# Mutating a nanobody against a Syntrophorhabdaceae protein

Target, a deacetylase sirtuin-type domain-containing protein from Syntrophorhabdaceae (possibly one domain of it): MADNATDRTNIEHSETAQRYDRLRKSIPFIRKPNVLLLTCGISGTFPNEVPLILQMVKEFDAFNEGNDPWNEHDFGAFDFRGEMIFWKIDDHKGHEGYELVLTVMLASEY

Starting nanobody, numbered sequentially along the chain: QVQLQESGGGLVQAGGSLRLSCAASGTIFSLLNIGWYRQAPGKERELVAGITSNGWISYADSVKSRFTISRDNAKNTVYLQMNSLKPEDTAVYYCAAFPEDDEDTDYWGQGTQVTVSS

In silico complex, binder last:
Amino acid sequence: MADNATDRTNIEHSETAQRYDRLRKSIPFIRKPNVLLLTCGISGTFPNEVPLILQMVKEFDAFNEGNDPWNEHDFGAFDFRGEMIFWKIDDHKGHEGYELVLTVMLASEY
Amino acid sequence: QVQLQESGGGLVQAGGSLRLSCAASGTIFSLLNIGWYRQAPGKERELVAGITSNGWISYADSVKSRFTISRDNAKNTVYLQMNSLKPEDTAVYYCAAFPEDDEDTDYWGQGTQVTVSS
């Protein structure tokens, strides 16, 4: 099933993954037109640990076929002190003045 | 009108060390989030290390444990201590400042060359 169409699709997802990785690796300096959002659940549950959580988001590399089937690096999850943390990247394409939005949240807020 | 002056670049053998300095003027230094970026020929500029106004520090994976960023508010200066240098660290290094009170304005230094020979 590996043909030229599959190879071109993989190239497009790899380029998307590189673009999204550049955003994540820019933590803590994500600036307009991109934005980093922390939910109330994160700041309320871990008011003194946000830097540690953001470092784990920055360093996340546990992508696999189950959690990243399109190899776009647009979602991840990890455990932090008994809470499941999600992060995701959404491409707003300039709507509302934003391009990429990186959101960090509790899994219960998803 | 923030001005940034980098210094400390140069030629160094692999395994060596350099200390870059970024002196800031023209604003309240304690409000600046400051990052070191680098750009090698043919590559995109990448964040190497950053330190926020409230002291958050972050590093690129490729330099973690080898580089150390620090700030000295009394001297309005941010430092990047670069140890165990590798040829792939060769790049122009830029200091950038992102004022906490002005999210629309970014300031950049002119850059300092770091060359690591084998």
């Amino acid at each position: 099933m590996a043909d030229n169409a599959t190879d071109r699709t993989n190239i497009e997802h790899s380029e998307t993954a590189q673009r999204y990785d550049r955003l994540r690796k820019s933590i803590p300096f994500i600036r307009k037109p991109n934005v980093l959002l922390l939910t109330c659940g994160i700041s309320g549950t871990f008011p003194n640990e946000v830097p540690l959580i953001l470092q784990m988001v920055k360093e996340f590399d546990a992508f696999n076929e189950g959690n990243d089937p399109w190899n776009e690096h647009d979602f991840g999850a990890f455990d932090f002190r008994g809470e499941m943390i999600f992060w995701k990247i959404d491409d707003h394409k300039g709507h509302e003045g934003y391009e990429l939005v990186l959101t960090v949240m509790l899994a219960s807020e998803y | 009108q923030v001005q940034l002056q980098e210094s400390g670049g140069g030629l160094v053998q692999a395994g060596g060390s350099l200390r870059l300095s970024c002196a800031a003027s023209g604003t309240i230094f304690s409000l600046l989030n400051i990052g070191w970026y680098r750009q090698a020929p043919g590559k995109e500029r990448e964040l190497v290390a950053g330190i926020t106004s409230n002291g958050w520090i972050s590093y690129a994976d490729s330099v973690k444990s080898r580089f150390t960023i620090s700030r000295d508010n009394a001297k309005n200066t941010v430092y990047l201590q670069m140890n165990s240098l590798k040829p792939e660290d060769t790049a122009v290094y830029y200091c950038a400042a992102f004022p906490e009170d002005d999210e629309d304005t970014d300031y950049w230094g002119q850059g300092t060359q770091v060359t690591v020979s084998s």

All structures, and every verdict on whether a mutation helped, harmed or maintained binding, were computed rather than measured.

## Mutant 1

The first mutant combined p.Gly50Glu + p.Ser58Leu in CDR2 with p.Asp106Glu in CDR3. The starting nanobody, which served as the template, had no reliable placement on the target, so the old residues had no assignable partners. The modelled interaction got weaker. The mutant could not be placed reliably either, leaving no contacts to explain the decline.

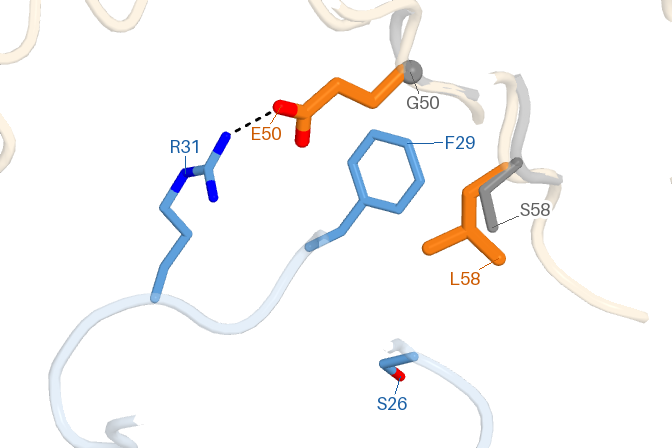
Mutations p.Ser58Leu and p.Gly50Glu near target Ser26, Phe29 and Arg31, with the old binder overlaid on the new pose, old side chains in gray, new ones in orange and target residues in blue. In every panel, a dashed line is a polar contact in that particular model; the discussion ignores those that don't recur across predictions.

## Mutant 2

In p.Gly35Asp + p.Gly50Leu, glycines of CDR1 and CDR2, neither with known contacts, acquired side chains. The pair was predicted to be deleterious, and the starting sequence remained the template. The binding mode was still unresolved. Both mutants so far had enlarged Gly50, which may have had little room, but neither tested it alone.

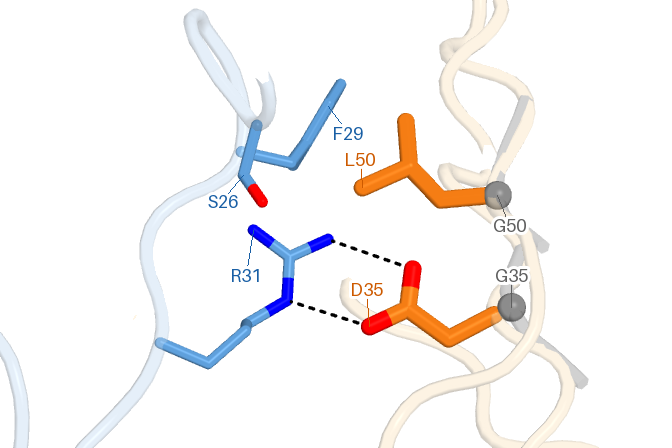
Mutations p.Gly50Leu and p.Gly35Asp near target Ser26, Phe29 and Arg31, with the old binder overlaid on the new pose.

## Mutant 3

Next, p.Ile51Trp put a large aromatic ring in place of a CDR2 isoleucine with no established partner. This was predicted to be advantageous, and the mutant became the template. A credible complex now emerged, although Trp51 only grazed Phe29 in a target loop. Its effect was probably indirect, perhaps through the shape of CDR2.

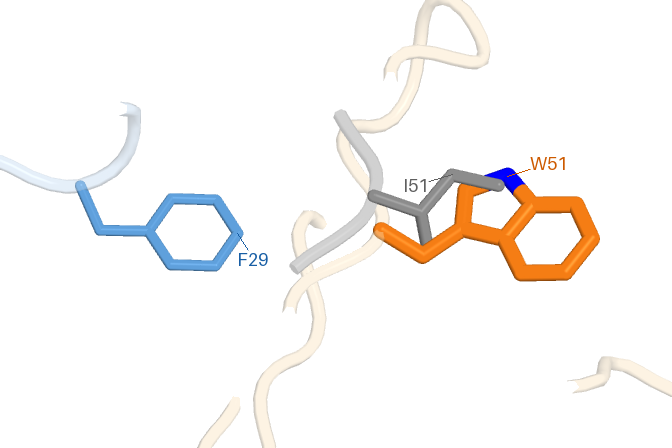
Mutation p.Ile51Trp beside target Phe29.

## Mutant 4

Ser58 in CDR2 lay against target Pro28 and hydrogen-bonded to target Lys58. With p.Ser58Asn, the modelled interaction got weaker, so serine stayed. The complex lost its defined arrangement. In this template, the longer amide may have fitted poorly where the small hydroxyl had reached the lysine.

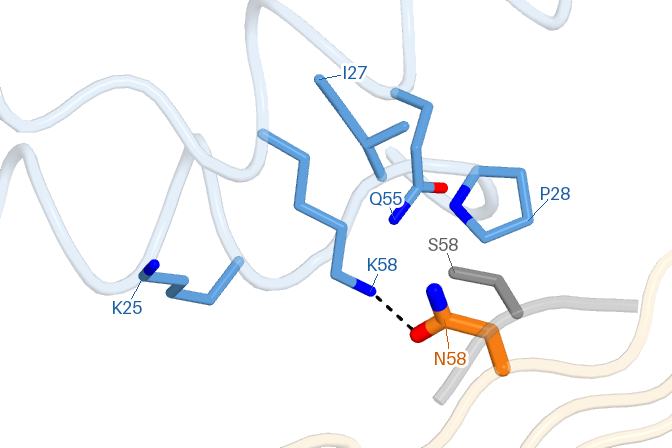
Mutation p.Ser58Asn with target Lys25, Ile27, Pro28, Gln55 and Lys58.

## Mutant 5

Both mutations in p.Phe98Tyr + p.Asp106Gln fell in CDR3. Phe98 had rested against target Phe29 and Arg31, while Asp106 formed a salt bridge with that arginine. The combination was predicted to be damaging and was dropped. No dependable pose remained. Glutamine lacked the charge for the salt bridge, and tyrosine brought a hydroxyl to a packing site, so either could have been responsible.

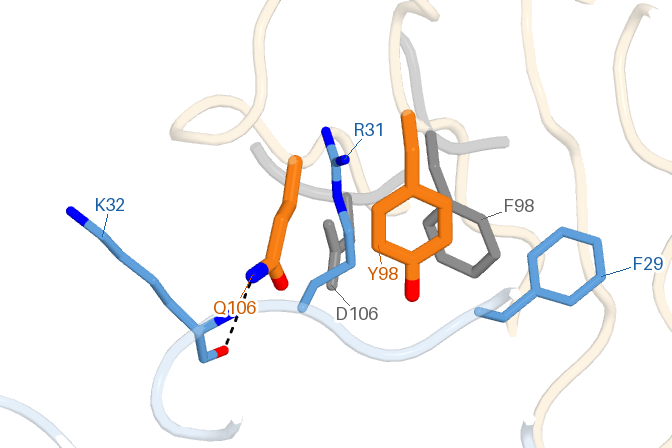
Mutations p.Phe98Tyr and p.Asp106Gln with target Phe29, Arg31 and Lys32.

## Mutant 6

The mutant p.Asn33Ser + p.Ser58Asn + p.Pro99Leu altered each CDR. Asn33 had leaned on target Phe29, Ser58 had engaged target Pro28 and Lys58, and Pro99 had no lasting partner. The modelled interaction got much stronger, and all three mutations entered the template.

Asn58 now hydrogen-bonded to the backbone of target Lys25 and Ile27 and lay against Phe29. Neither Ser33 nor Leu99 held a steady contact. In the framework, Tyr37 gained a hydrogen bond to the target's Phe29 backbone and contact with Arg31, while Glu44 moved from target Arg22 to Arg19. Binder Thr52 left target Pro28, and binder Asp61 no longer sat near the like-charged target Glu59.

Because p.Ser58Asn alone had been predicted to be damaging, its setting seemed to matter. A smaller residue 33, or release of proline's backbone constraint at 99, may have let the nanobody reseat, but no single mutation could be credited.

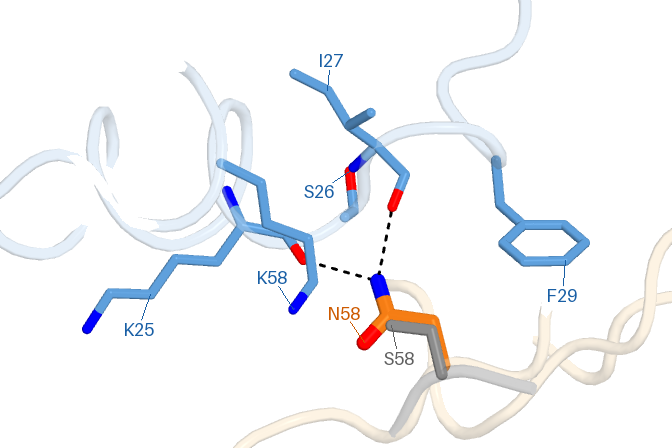
Mutation p.Ser58Asn with target Lys25, Ser26, Ile27, Phe29 and Lys58, with the old binder overlaid on the new pose.

## Mutant 7

Mutation p.Asp104Gln neutralized a CDR3 aspartate that only brushed target Lys32. It was predicted to be strongly deleterious and was not kept. The backbones of binder Gln104 and Asp102 gained hydrogen bonds to target Lys32 and Arg31, respectively. However, Tyr37 lost its hold on target Phe29 and Arg31, and Glu44 left target Arg19. The negative charge had probably helped align CDR3 with this basic stretch, despite little direct contact.

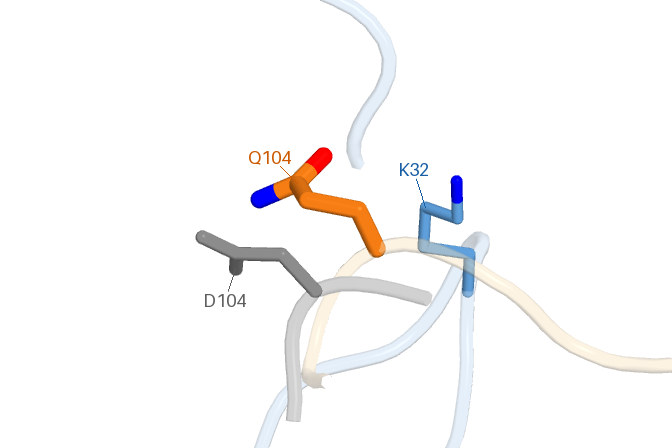
Mutation p.Asp104Gln beside target Lys32.

## Mutant 8

With p.Phe98Leu, an aliphatic side chain replaced the CDR3 ring that sat against target Phe29 and Arg31. The modelled interaction got much weaker, and the template was unchanged. The mutant found no convincing position on the target. Leucine was still hydrophobic, but presumably could not supply the broad, flat face that suits both a phenyl ring and an arginine's guanidinium group.

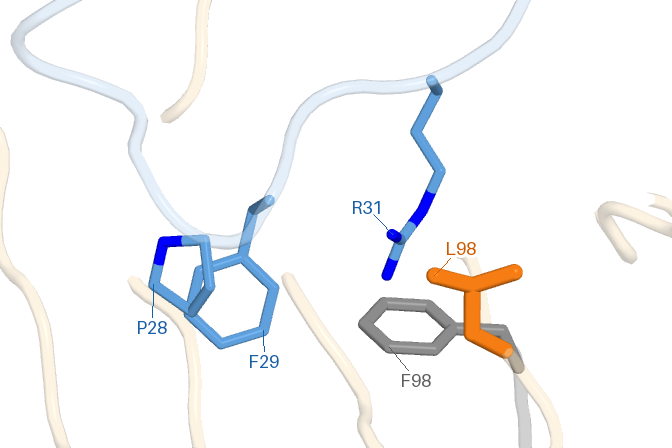
Mutation p.Phe98Leu with target Pro28, Phe29 and Arg31.

## Mutant 9

The same contact with target Phe29 and Arg31 was probed by p.Phe98Tyr, this time on its own. The prediction was highly damaging, so phenylalanine stayed. Tyr98 still touched both partners. The binder even gained a salt bridge from Glu44 to target Arg22, a hydrogen bond from Asn58 to target Lys58, and another from the Asp102 backbone to target Arg31.

As in mutant 7, though, Tyr37 let go of target Phe29 and Arg31, and Glu44 of Arg19. The added hydroxyl may have nudged the framework out of register. Together with the leucine result, this suggested a site sensitive to exact shape.

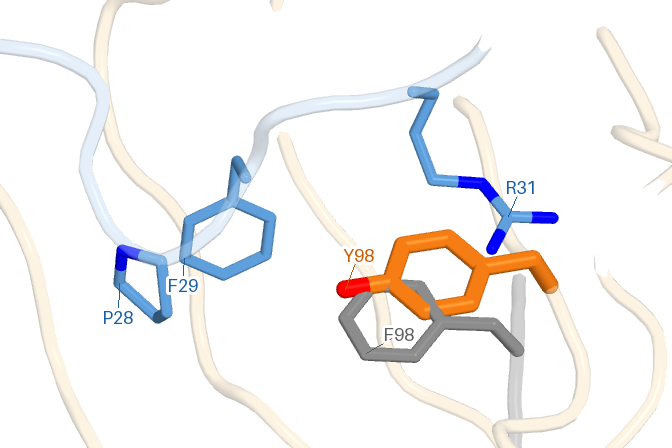
Mutation p.Phe98Tyr with target Pro28, Phe29 and Arg31.

## Mutant 10

Next came p.Trp56Lys + p.Asp106Glu. Trp56 in CDR2 had spanned target loop residues Ile27 and Pro28 and helix residues Pro51, Leu54 and Gln55. Asp106 had lain against target Arg31 and paired with its charge. The mutant was predicted to be markedly deleterious and was set aside. Its placement became uncertain. Lysine brought charge to a largely nonpolar patch, while glutamate's extra length may have misplaced the carboxylate; the two effects could not be separated.

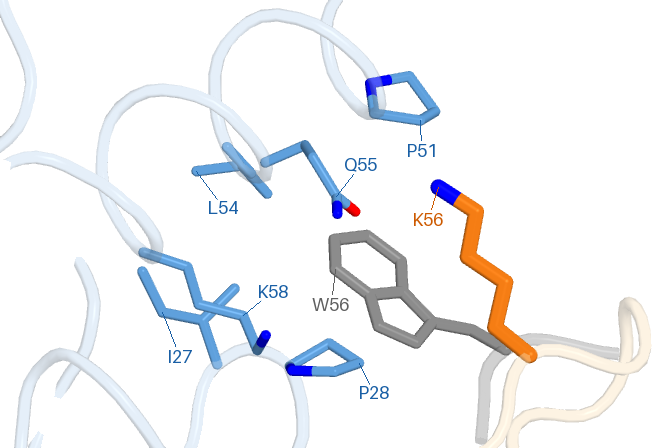
Mutation p.Trp56Lys with target Ile27, Pro28, Pro51, Leu54, Gln55 and Lys58, with the mutant overlaid on the template's pose.

## Mutant 11

In p.Asn58Thr + p.Asp106Tyr, the replaced residues were the asparagine that bonded to the target backbone at Lys25 and Ile27 and the aspartate paired with target Arg31. A much weaker modelled interaction ruled this mutant out. No trustworthy complex formed. Threonine probably lacked the reach of the amide, and tyrosine could not form a salt bridge, though neither was tested separately.

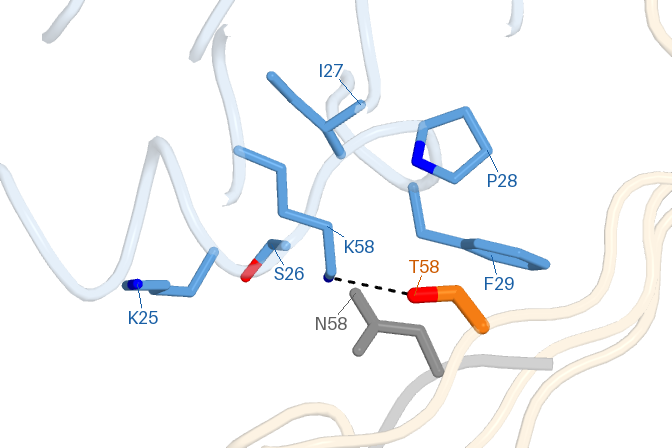
Mutation p.Asn58Thr with target Lys25, Ser26, Ile27, Pro28, Phe29 and Lys58.

## Mutant 12

Mutation p.Asp106Ile changed only the CDR3 residue that formed the salt bridge with target Arg31. It was predicted to be severely damaging, and aspartate was retained. The nanobody again lacked a well-defined pose. This isolated mutation supported an important role for Asp106, most likely because a short carboxylate complemented the arginine as a branched hydrocarbon could not.

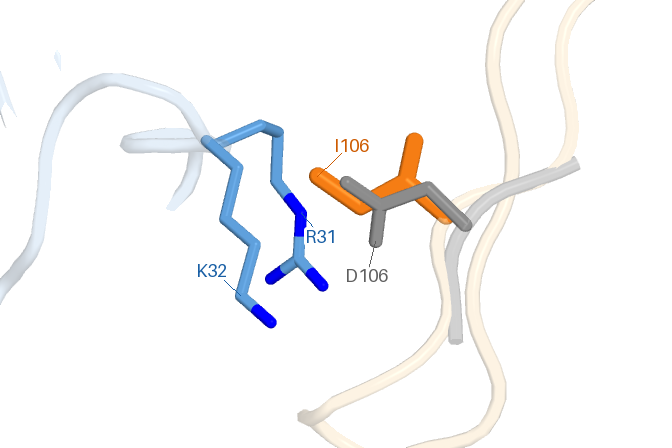
Mutation p.Asp106Ile with target Arg31 and Lys32, with the mutant overlaid on the template's pose.

## Mutant 13

The reversion p.Trp51Ile removed the CDR2 tryptophan that skimmed target Phe29. The modelled interaction got weaker, so Trp51 remained in the template. Isoleucine made a similarly marginal contact, but binder Trp56 lost touch with target Leu54. This agreed with mutant 3 and suggested that the bulk at position 51 supported the surrounding loop.

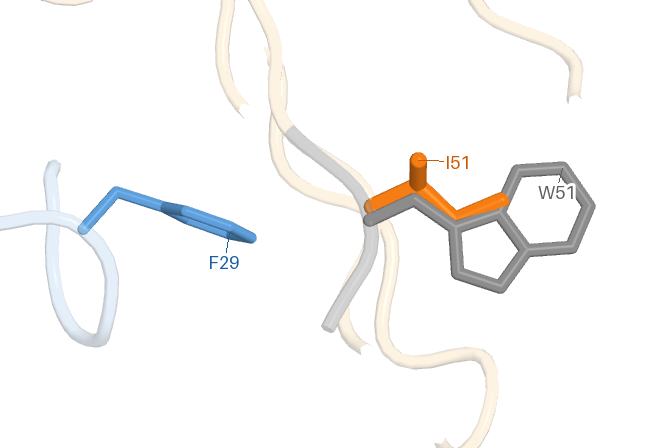
Mutation p.Trp51Ile beside target Phe29.

## Mutant 14

Mutation p.Trp56Ile shrank the CDR2 side chain that covered target Ile27, Pro28, Pro51, Leu54 and Gln55. It was predicted to be neutral, and the template kept tryptophan. Ile56 touched only target Pro28, while framework Glu46 gained a salt bridge with target Arg22. Either that bridge compensated, or the ring's wider coverage contributed less than it appeared to.

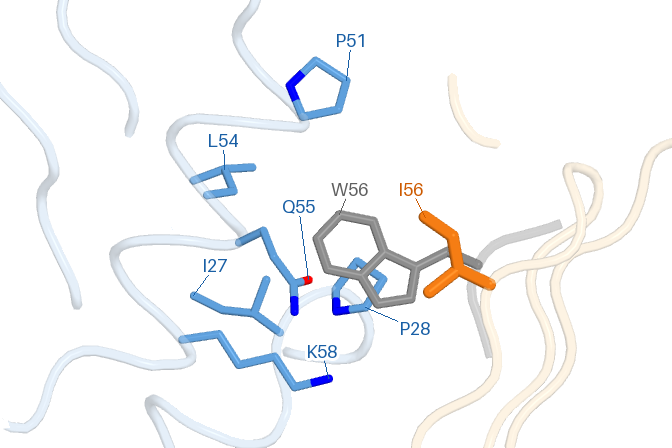
Mutation p.Trp56Ile with target Ile27, Pro28, Pro51, Leu54, Gln55 and Lys58.

## Mutant 15

This mutant carried p.Ile34Met + p.Thr105Val + p.Asp106Leu. Ile34 in CDR1 had made glancing contact with target Phe29, as had Thr105 in CDR3 with target Arg31, the salt-bridge partner of Asp106. Together the mutations were predicted to be very deleterious, and none was carried forward. The binding mode was indeterminate. Given mutant 12, losing the aspartate could have sufficed, leaving the other two mutations unjudged.

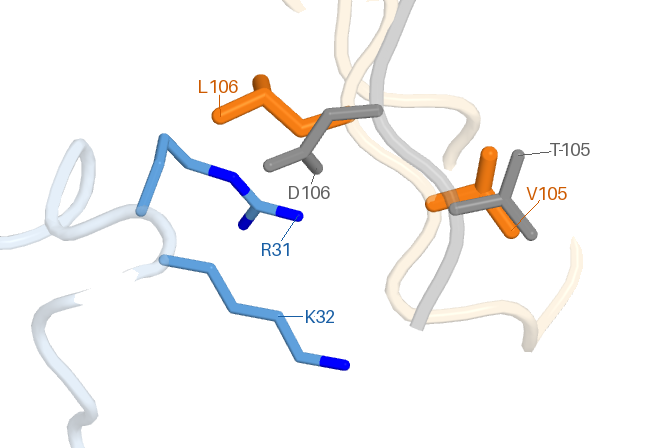
Mutations p.Asp106Leu and p.Thr105Val with target Arg31 and Lys32, with the mutant overlaid on the template's pose.

## Mutant 16

In p.Ile34Val + p.Asn54Ser, two side chains became smaller. Ile34 in CDR1 had just reached target Phe29, and Asn54 in CDR2 had no persistent contact. The pair was predicted to be beneficial and became the template. Val34 stayed at the fringe of target Phe29, and Ser54 found no steady partner. A backbone hydrogen bond to target Arg31 passed from binder Glu103 to Asp102. The loops may have settled differently, but the contacts did not clearly explain the gain or assign it to either mutation.

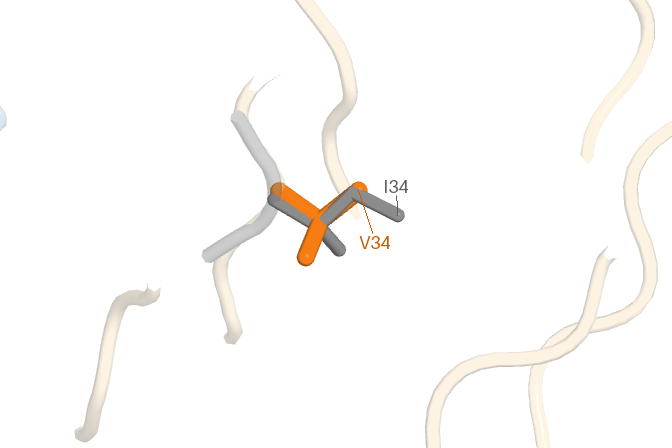
Mutation p.Ile34Val, with no target residue close enough to be drawn.

## The resulting nanobody

Mutant 16 was the best design overall: QVQLQESGGGLVQAGGSLRLSCAASGTIFSLLSVGWYRQAPGKERELVAGWTSSGWINYADSVKSRFTISRDNAKNTVYLQMNSLKPEDTAVYYCAAFLEDDEDTDYWGQGTQVTVSS

It carried p.Asn33Ser + p.Ile34Val + p.Ile51Trp + p.Asn54Ser + p.Ser58Asn + p.Pro99Leu. Its modelled interaction was far stronger than that of the starting nanobody, and its interface was predicted with confidence.

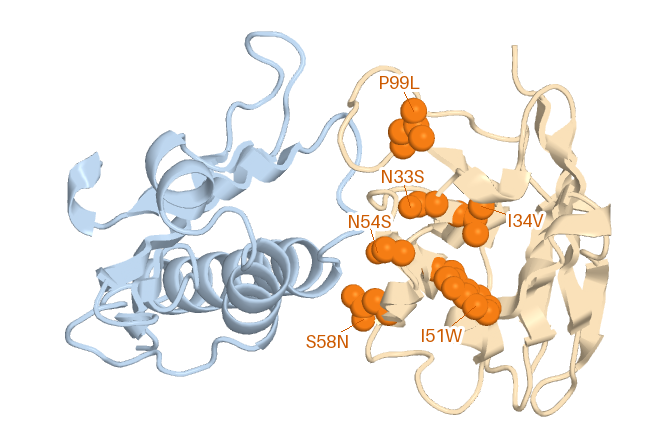
The whole final complex, with the target in pale blue, the binder in pale orange and side chains that differ from the start as orange spheres.

## What the target wants from a binder

The predictions favored a binder that gripped the target from Lys25 to Lys32, centered on Phe29 and Arg31. Binder position 98 called for phenylalanine against those two residues, with Leu47 and Thr52 also flanking Phe29. Exposed target backbone suited hydrogen-bonding side chains: Asn58 at target Lys25 and Ile27, Tyr37 at Phe29, and Arg45 at Arg31 and Lys32. Asparagine at 58 was favored only once Ser33 and Leu99 accompanied it.

The target's basic residues favored acidic partners. In the final model, binder Asp106 paired with target Arg31, Asp104 with Lys32, Glu44 with Arg19 and Asp61 with Lys25; the first two were supported by single mutations. Position 51 preferred tryptophan to isoleucine, probably for loop support, whereas position 56 tolerated either hydrophobic side chain.

The predictions argued against neutralizing Asp104 or Asp106, swapping Phe98 even for leucine or tyrosine, and trading away the Tyr37 contacts for new polar bonds elsewhere. Enlarging Gly50 and placing lysine at 56 also looked unfavorable, although both were tried only alongside other mutations.